Target: a core-binding (CB) domain-containing protein from Eubacteriales, possibly a single domain of it.

Target sequence: MIKSDDMTVNKLIEQYLDLKTNLAVSTKENYTHIYEKNIKDTKLGKSKVKDIKKMDIQAFYAYLFTKRNFCRGTIQLYQNILFPAFQMAVDNDIIRKNPCNGCMKEYTRGSMSSTKYPLWILGLKN

Starting binder sequence: QYGADLSEEEKEEYREFAIKKNGAEDDLDVKALYNIGKDQMEEKGSSAKNVLEYAKEFQKKFD

Predicted structure:
Amino acid sequence: MIKSDDMTVNKLIEQYLDLKTNLAVSTKENYTHIYEKNIKDTKLGKSKVKDIKKMDIQAFYAYLFTKRNFCRGTIQLYQNILFPAFQMAVDNDIIRKNPCNGCMKEYTRGSMSSTKYPLWILGLKN
Amino acid sequence: QYGADLSEEEKEEYREFAIKKNGAEDDLDVKALYNIGKDQMEEKGSSAKNVLEYAKEFQKKFD
């Protein structure tokens, strides 16, 4: 386990994927591919785990939705990776609470297709 | 193993979905997303017939 003060989100996800797929190498390869393609080079991935707040997760999902044209169902795929990874960080006392908690609320409320994010979240892109 | 639960028509529909809405840029992306979708479908205990139907269930949440 690397030191908690220096652990990046990228490293956390990599360690989680190693644990999740110890018995299923092909499954690990598929998750690793998507992580490397769509998370690793992002601001979120490069950030320190201890610095991540709920708003940072929400901003990442907004980026996926607005810049990458990902549907909200695809955002759930990413939540299904990030939530257990950050829960592992909670369980190992790296952080006190999971920043992914409640992040899907804006995407699944009322089964609506419209985005609810304020312009300042979307307009501060880049 | 890719698409073992899909007809040839369903494979093409899934590929189009993966490219247009799921971030796939090539066939490796499509395969990875398909396999992740299957893993998550099984982990969540979904009653969906296959990964294409599972993906459509999430898409319906946005309509």

Nothing was measured in the lab, and every structure and effect below was computed by a prediction model.

## Trial 1: L33Q

Binder Leu33, in helix 2, rested against target Ile34. According to the structural model, L33Q decreased binding. The variant could not be placed reliably on the target, so its contacts were unknown. A polar amide was probably a poor partner for the hydrocarbon side chain of Ile34. The starting sequence remained the working design.

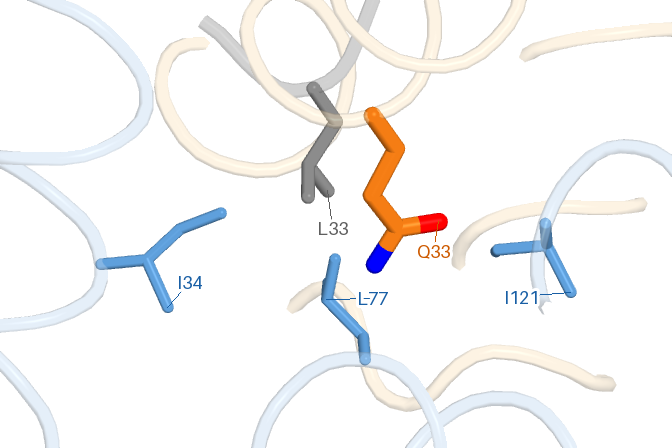
L33Q near target Ile34, Leu77 and Ile121, with the old side chain gray, the new one orange and target residues blue. Each close-up shows one of several predicted models, with close polar atoms joined by dashes; the discussion ignores those that don't recur across predictions.

## Trial 2: L28K and L33Y

Both replacements lay in binder helix 2, where Leu28 grazed target His33 and Leu33 met target Ile34. Judged against the working design, the pair conferred improved predicted binding and was carried forward.

Lys28 lay against His33. Tyr33 kept the Ile34 contact, reached target Leu77 and Tyr78, and hydrogen-bonded to target Asn38 and Tyr78. A ring with a hydroxyl tip plausibly suited this partly nonpolar, partly polar surface, though neither replacement was tested alone.

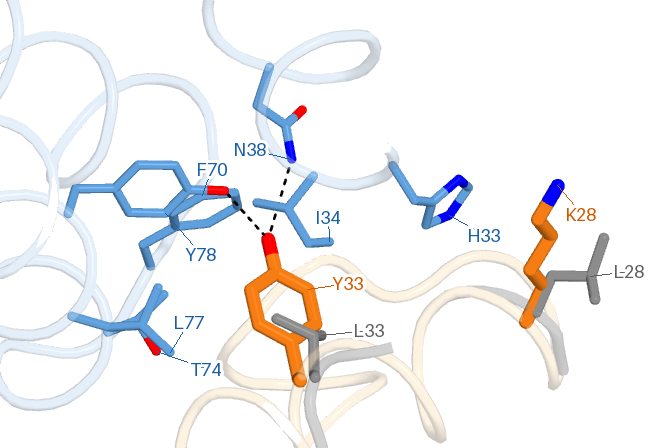
L28K and L33Y with target His33, Ile34, Asn38, Leu77 and Tyr78.

## Trial 3: G37A

Binder Gly37, in helix 2, only brushed target Leu77. Predicted affinity after G37A was greatly improved, and the replacement joined the working design.

Ala37 made no lasting target contact. Binder Phe58 now reached Leu77, while binder Asn22, Glu25 and Ala32 lost some packing. Alanine favors a helix more than glycine does, so the gain may have come from a steadier helix 2.

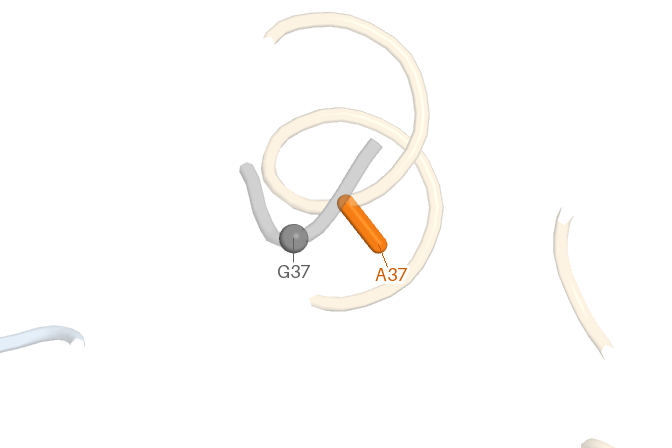
G37A, with no target residue close enough to draw.

## Trial 4: E25S and F62A

Binder Glu25, in the loop after helix 1, formed salt bridges with target Lys37 and Arg68. Binder Phe62, in helix 3, lay against target Arg72, Gly73 and Gln76. From what the model showed, the pair likely diminished binding severely, and it was dropped.

Ser25 offered only a hydrogen bond to Lys37, and Ala62 touched only Arg72. Binder Gln59 also lost Gly73, and Phe58 lost Leu77. The missing charge, the missing ring or both could have been responsible.

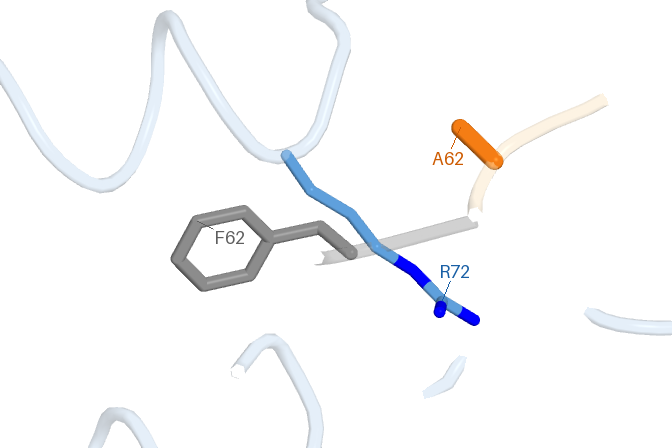
F62A beside target Arg72, with the old binder overlaid on the new pose.

## Trial 5: N22G

Binder Asn22, in helix 1, hydrogen-bonded to target Thr74. With N22G, the variant underperformed the working design in predicted binding and was set aside.

Gly22 bonded to Thr74 through its backbone, but the binder shifted, and its Lys21 lost packing on target Cys71 and a backbone bond to Thr74. The asparagine side chain may have helped hold this stretch in position.

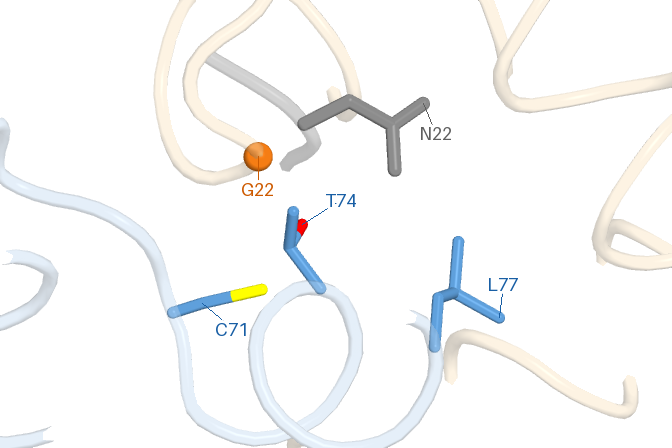
N22G with target Cys71, Thr74 and Leu77.

## Trial 6: F58A

Binder Phe58, in helix 3, covered target Gly73, Gln76 and Leu77. According to the structural model, F58A decreased binding sharply, so Phe58 stayed.

The pose changed, with Ala58 meeting target Tyr117 and Leu122 instead, and binder Gln59 losing Gly73 and Thr74. Glycine leaves room for a ring to lie close to a helix backbone, and a methyl group probably could not fill that space over Gly73.

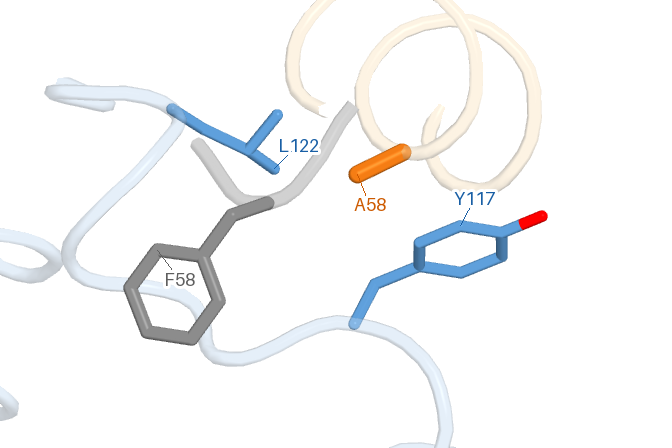
F58A near target Tyr117 and Leu122, with the old binder overlaid on the new pose.

## Trial 7: E25W

Binder Glu25 paired with the positive charges of target Lys37 and Arg68. Judged against the working design, E25W conferred essentially no change in predicted binding and was not adopted.

Trp25 merely skimmed Lys37, but neighboring binder Asp26 formed a salt bridge to that lysine. This substitute pairing may have offset the loss of the glutamate.

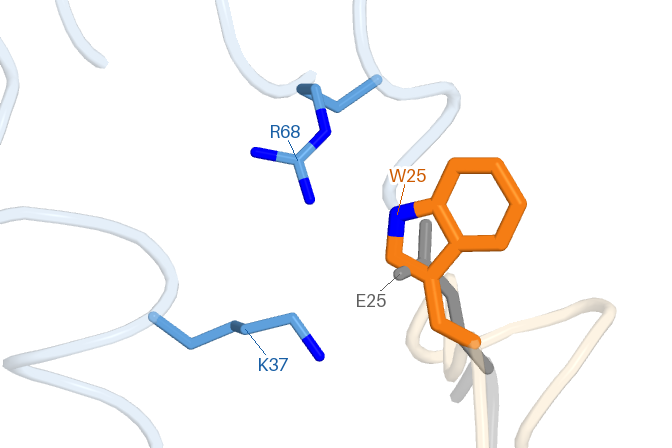
E25W with target Lys37 and Arg68.

## Trial 8: N35S

Binder Asn35, in helix 2, sat against target Asn30. Predicted affinity after N35S was reduced, and the working design stood.

Ser35 still touched Asn30 and added a hydrogen bond to it. Elsewhere, among mixed changes, binder Phe58 came away from target Gly73 and Leu77. That loss may have outweighed the new bond.

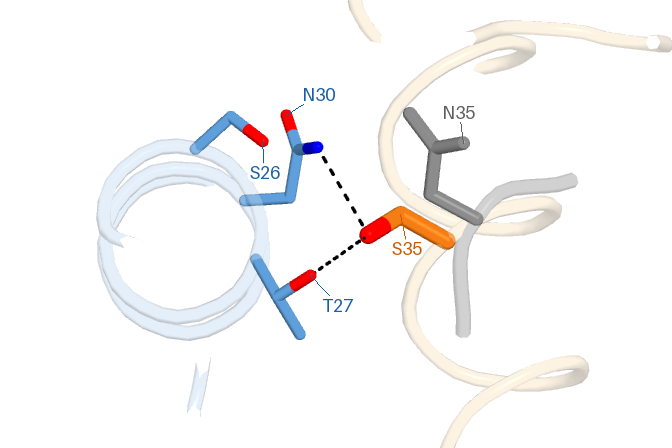
N35S with target Ser26, Thr27 and Asn30.

## Trial 9: F58S

The ring of binder Phe58 spanned target Gly73, Gln76 and Leu77. From what the model showed, F58S likely diminished binding by a wide margin, and it was discarded.

Ser58 scarcely reached Gly73, and contacts gained by binder Asn22, Ala32 and Tyr33 did not compensate. As with alanine, the side chain seemed too small to cover this patch.

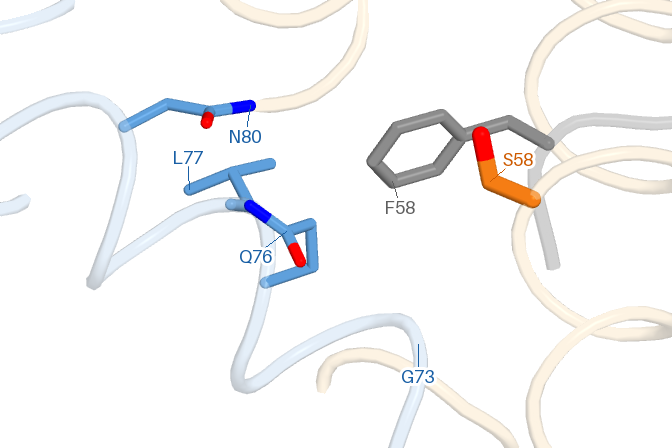
F58S with target Gly73, Gln76, Leu77 and Asn80.

## Trial 10: A32V

Binder Ala32, in helix 2, nestled against target Asn30 and His33. With A32V, the variant outperformed the working design in predicted binding and took its place.

Val32 touched the same residues, while binder Asp39 lost a hydrogen bond to target Tyr31. The larger, branched side chain may have filled the space more snugly, although no new contact accounted for the gain.

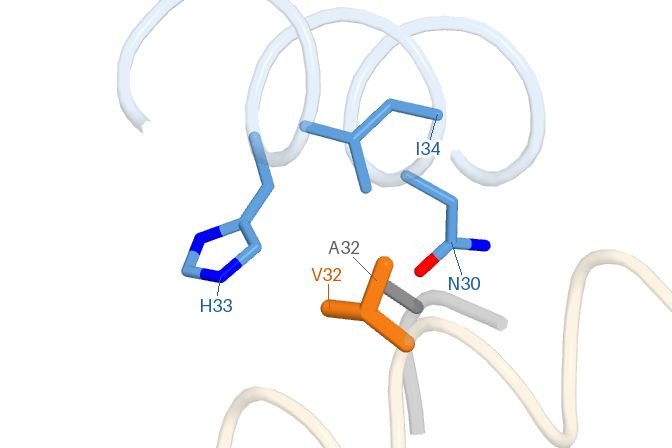
A32V with target Asn30, His33 and Ile34.

## Trial 11: N22S

Binder Asn22 made its hydrogen bond to target Thr74. According to the structural model, N22S decreased binding greatly, so asparagine was retained.

Ser22 both bonded to and rested on Thr74. However, binder Gln59 lost its Thr74 bond and Gly73 packing, and binder Asp63 lost a backbone bond to target Arg109. Glycine had also kept a Thr74 bond, suggesting that the reach and geometry of asparagine mattered beyond the bond itself.

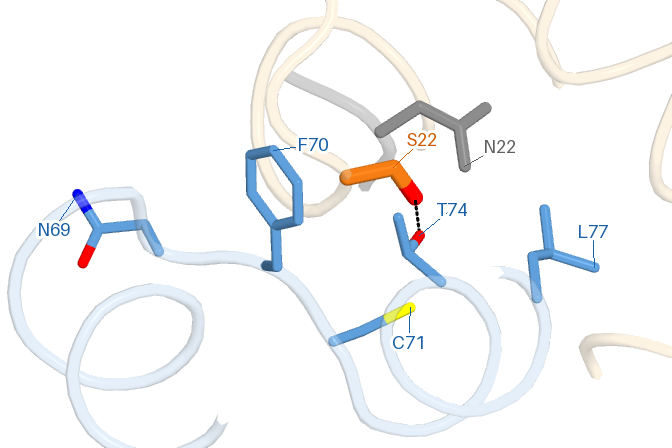
N22S with target Asn69, Phe70, Cys71, Thr74 and Leu77.

## Trial 12: E57A

Binder Glu57, in helix 3, had no persistent target contact. Judged against the working design, E57A conferred no appreciable change in predicted binding and was not kept. Ala57 also stayed clear of the target, consistent with a position outside the interface.

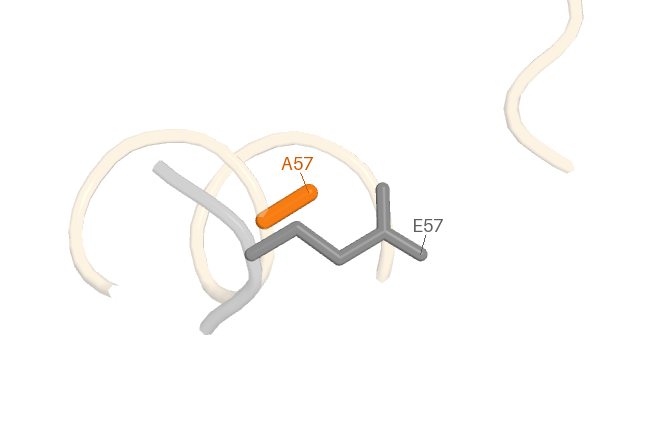
E57A, with no target residue near enough to show.

## Trial 13: K20E

Binder Lys20, in helix 1, lightly touched target Asn69 and Cys71. Predicted affinity after K20E was about unchanged, and Lys20 stayed. Glu20 made the same glancing contacts. Reversing the charge probably mattered little because both of those target residues were uncharged.

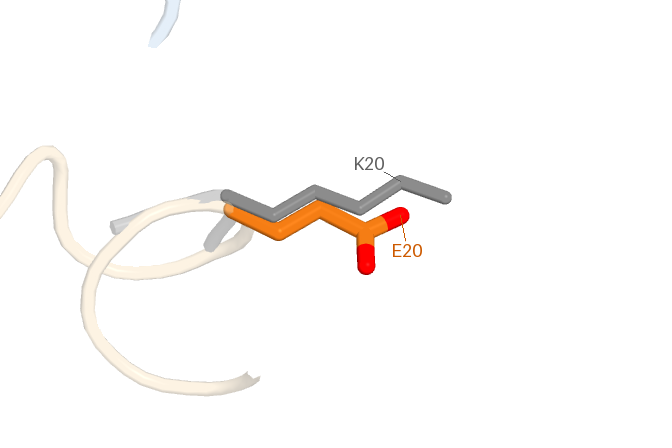
K20E, with no target residue within drawing distance.

## Trial 14: E25Y

Binder Glu25 still bridged to target Lys37 and Arg68. From what the model showed, E25Y likely diminished binding heavily, and it was dropped.

Tyr25 only grazed Lys37, and binder Asn35 lost a hydrogen bond it had by then formed with target Asn30. Unlike with tryptophan, no substitute salt bridge from Asp26 appeared. That might explain the difference, though the two rings were tested in slightly different designs.

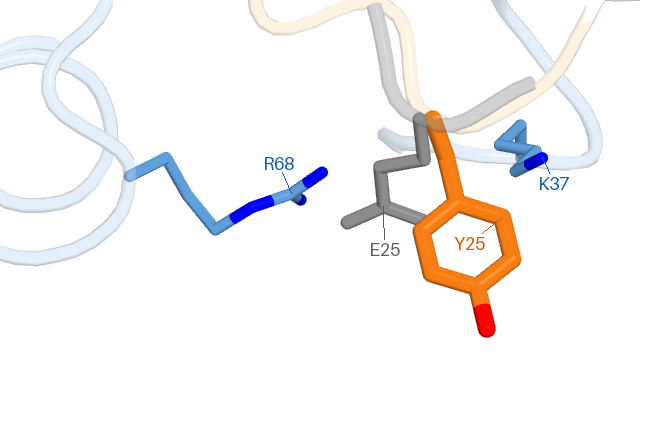
E25Y with target Lys37 and Arg68.

## Trial 15: K21Q and F58T

Binder Lys21, in helix 1, leaned on target Cys71 and hydrogen-bonded through its backbone to Cys71 and Thr74. Binder Phe58 covered target Gly73, Gln76 and Leu77. The double variant underperformed the working design by far in predicted binding and was set aside.

Gln21 preserved the lysine's contacts, as backbone bonding allowed. Thr58 had no stable contact, and binder Gln59 and Asp63 lost hydrogen bonds. Ring loss fitted the earlier results at position 58, but a contribution from K21Q could not be excluded.

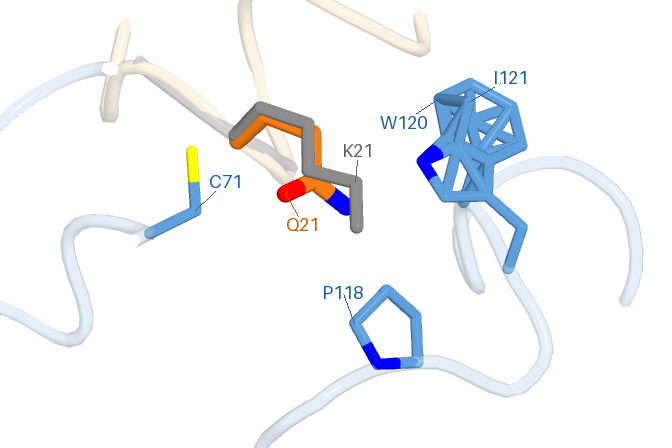
K21Q with target Cys71, Pro118, Trp120 and Ile121, with the old binder overlaid on the new pose.

## Trial 16: Y33W and Q59S

Binder Tyr33 lay on target Ile34 and Leu77 and hydrogen-bonded to Tyr78. Binder Gln59, in helix 3, rested on target Gly73 and bonded to its backbone and to Thr74. According to the structural model, the pair decreased binding sharply, and neither replacement was kept.

Trp33 spread across Ile34, Thr74, Leu77 and Tyr78 without the hydrogen bond. The shorter Ser59 only brushed target Cys71. Broader packing apparently did not repay the lost polar contacts, but the two effects could not be separated.

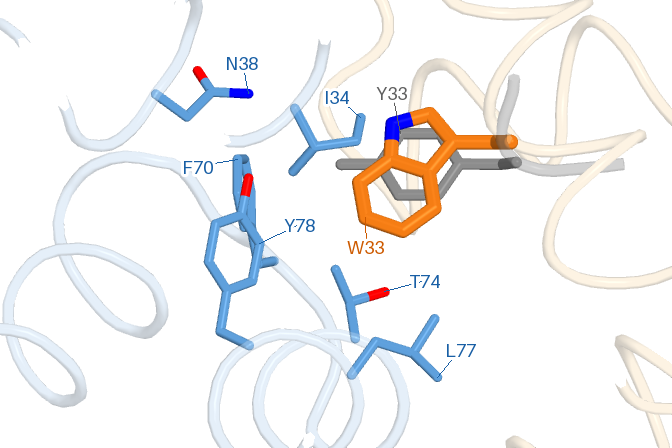
Y33W with target Ile34, Thr74, Leu77 and Tyr78.

## Trial 17: Y14F

Binder Tyr14, in helix 1, made no sustained target contact. Judged against the working design, Y14F conferred no real change in predicted binding and was not adopted. Phe14 likewise stayed off the target, so the hydroxyl appeared unimportant to the interface.

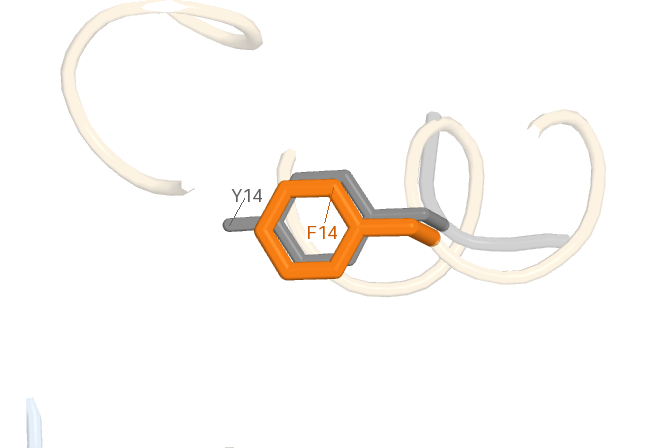
Y14F, with no target residue close enough to appear.

## Trial 18: D29N

Binder Asp29, in helix 2, hydrogen-bonded to target His33 and lay against target Lys37 in a salt bridge. Predicted affinity after D29N was greatly reduced, and Asp29 stayed.

The model found no dependable pose for the variant. Asparagine has nearly the shape of aspartate without its charge, which pointed to the pairing with Lys37 as the likely missing element.

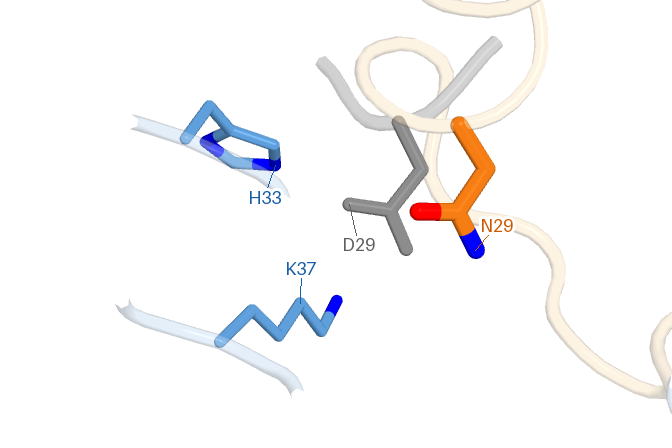
D29N with target His33 and Lys37, with the variant overlaid on the earlier design's pose.

## Trial 19: K20E and E57A

Binder Lys20 skimmed target Asn69 and Cys71, while binder Glu57 had no regular target contact. From what the model showed, the combination likely had little effect on binding, and it was not carried forward. Both positions remained peripheral, as when replaced singly, and losing the backbone bond from binder Asp63 to target Arg109 had no evident cost.

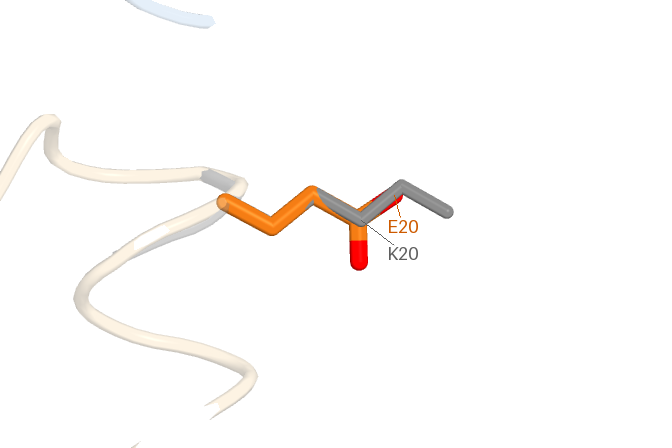
K20E, with no target residue near enough to draw.

## What the predictions favored

The best design came from trial 10 and carried L28K, A32V, L33Y and G37A, all in helix 2. It was predicted to bind far better than the start, with a confidently modelled interface.

Final binder sequence: QYGADLSEEEKEEYREFAIKKNGAEDDKDVKVYYNIAKDQMEEKGSSAKNVLEYAKEFQKKFD

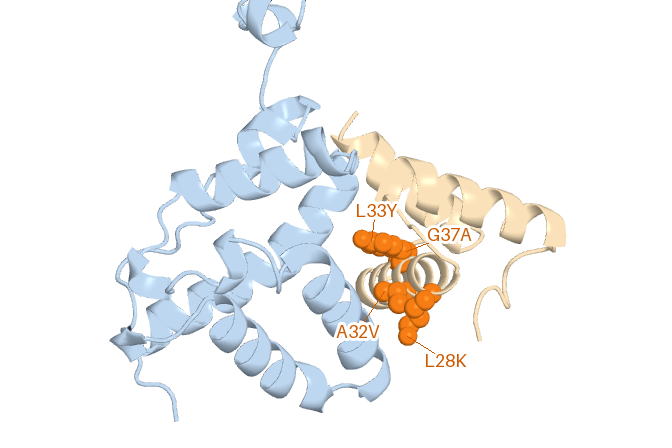
The final complex, with the target pale blue, the binder pale orange and side chains that differ from the start as orange spheres.

On binder helix 2, the predictions favored an acid at position 29 facing target Lys37, valine at 32 against Asn30 and His33, asparagine at 35 beside Asn30, and alanine over glycine at 37. Tyr33, which combined packing on Ile34 and Leu77 with a bond to Tyr78, was favored together with Lys28. In the preceding loop, glutamate at 25 was the safest partner for target Lys37 and Arg68, although tryptophan was tolerated.

Around target Cys71 to Leu77, the predictions favored a large aromatic ring at binder position 58 and asparagine at 22, with the backbone of residue 21 bonded to Cys71 and Thr74. Gln59 and Phe62 also looked worth keeping, though each was replaced only as part of a pair. Binder positions 14, 20 and 57 tolerated the replacements tried.

The changes to avoid, by these predictions, were shrinking binder Phe58, Asn22 or Asn35, neutralizing Asp29, and placing glutamine at 33 or tyrosine at 25.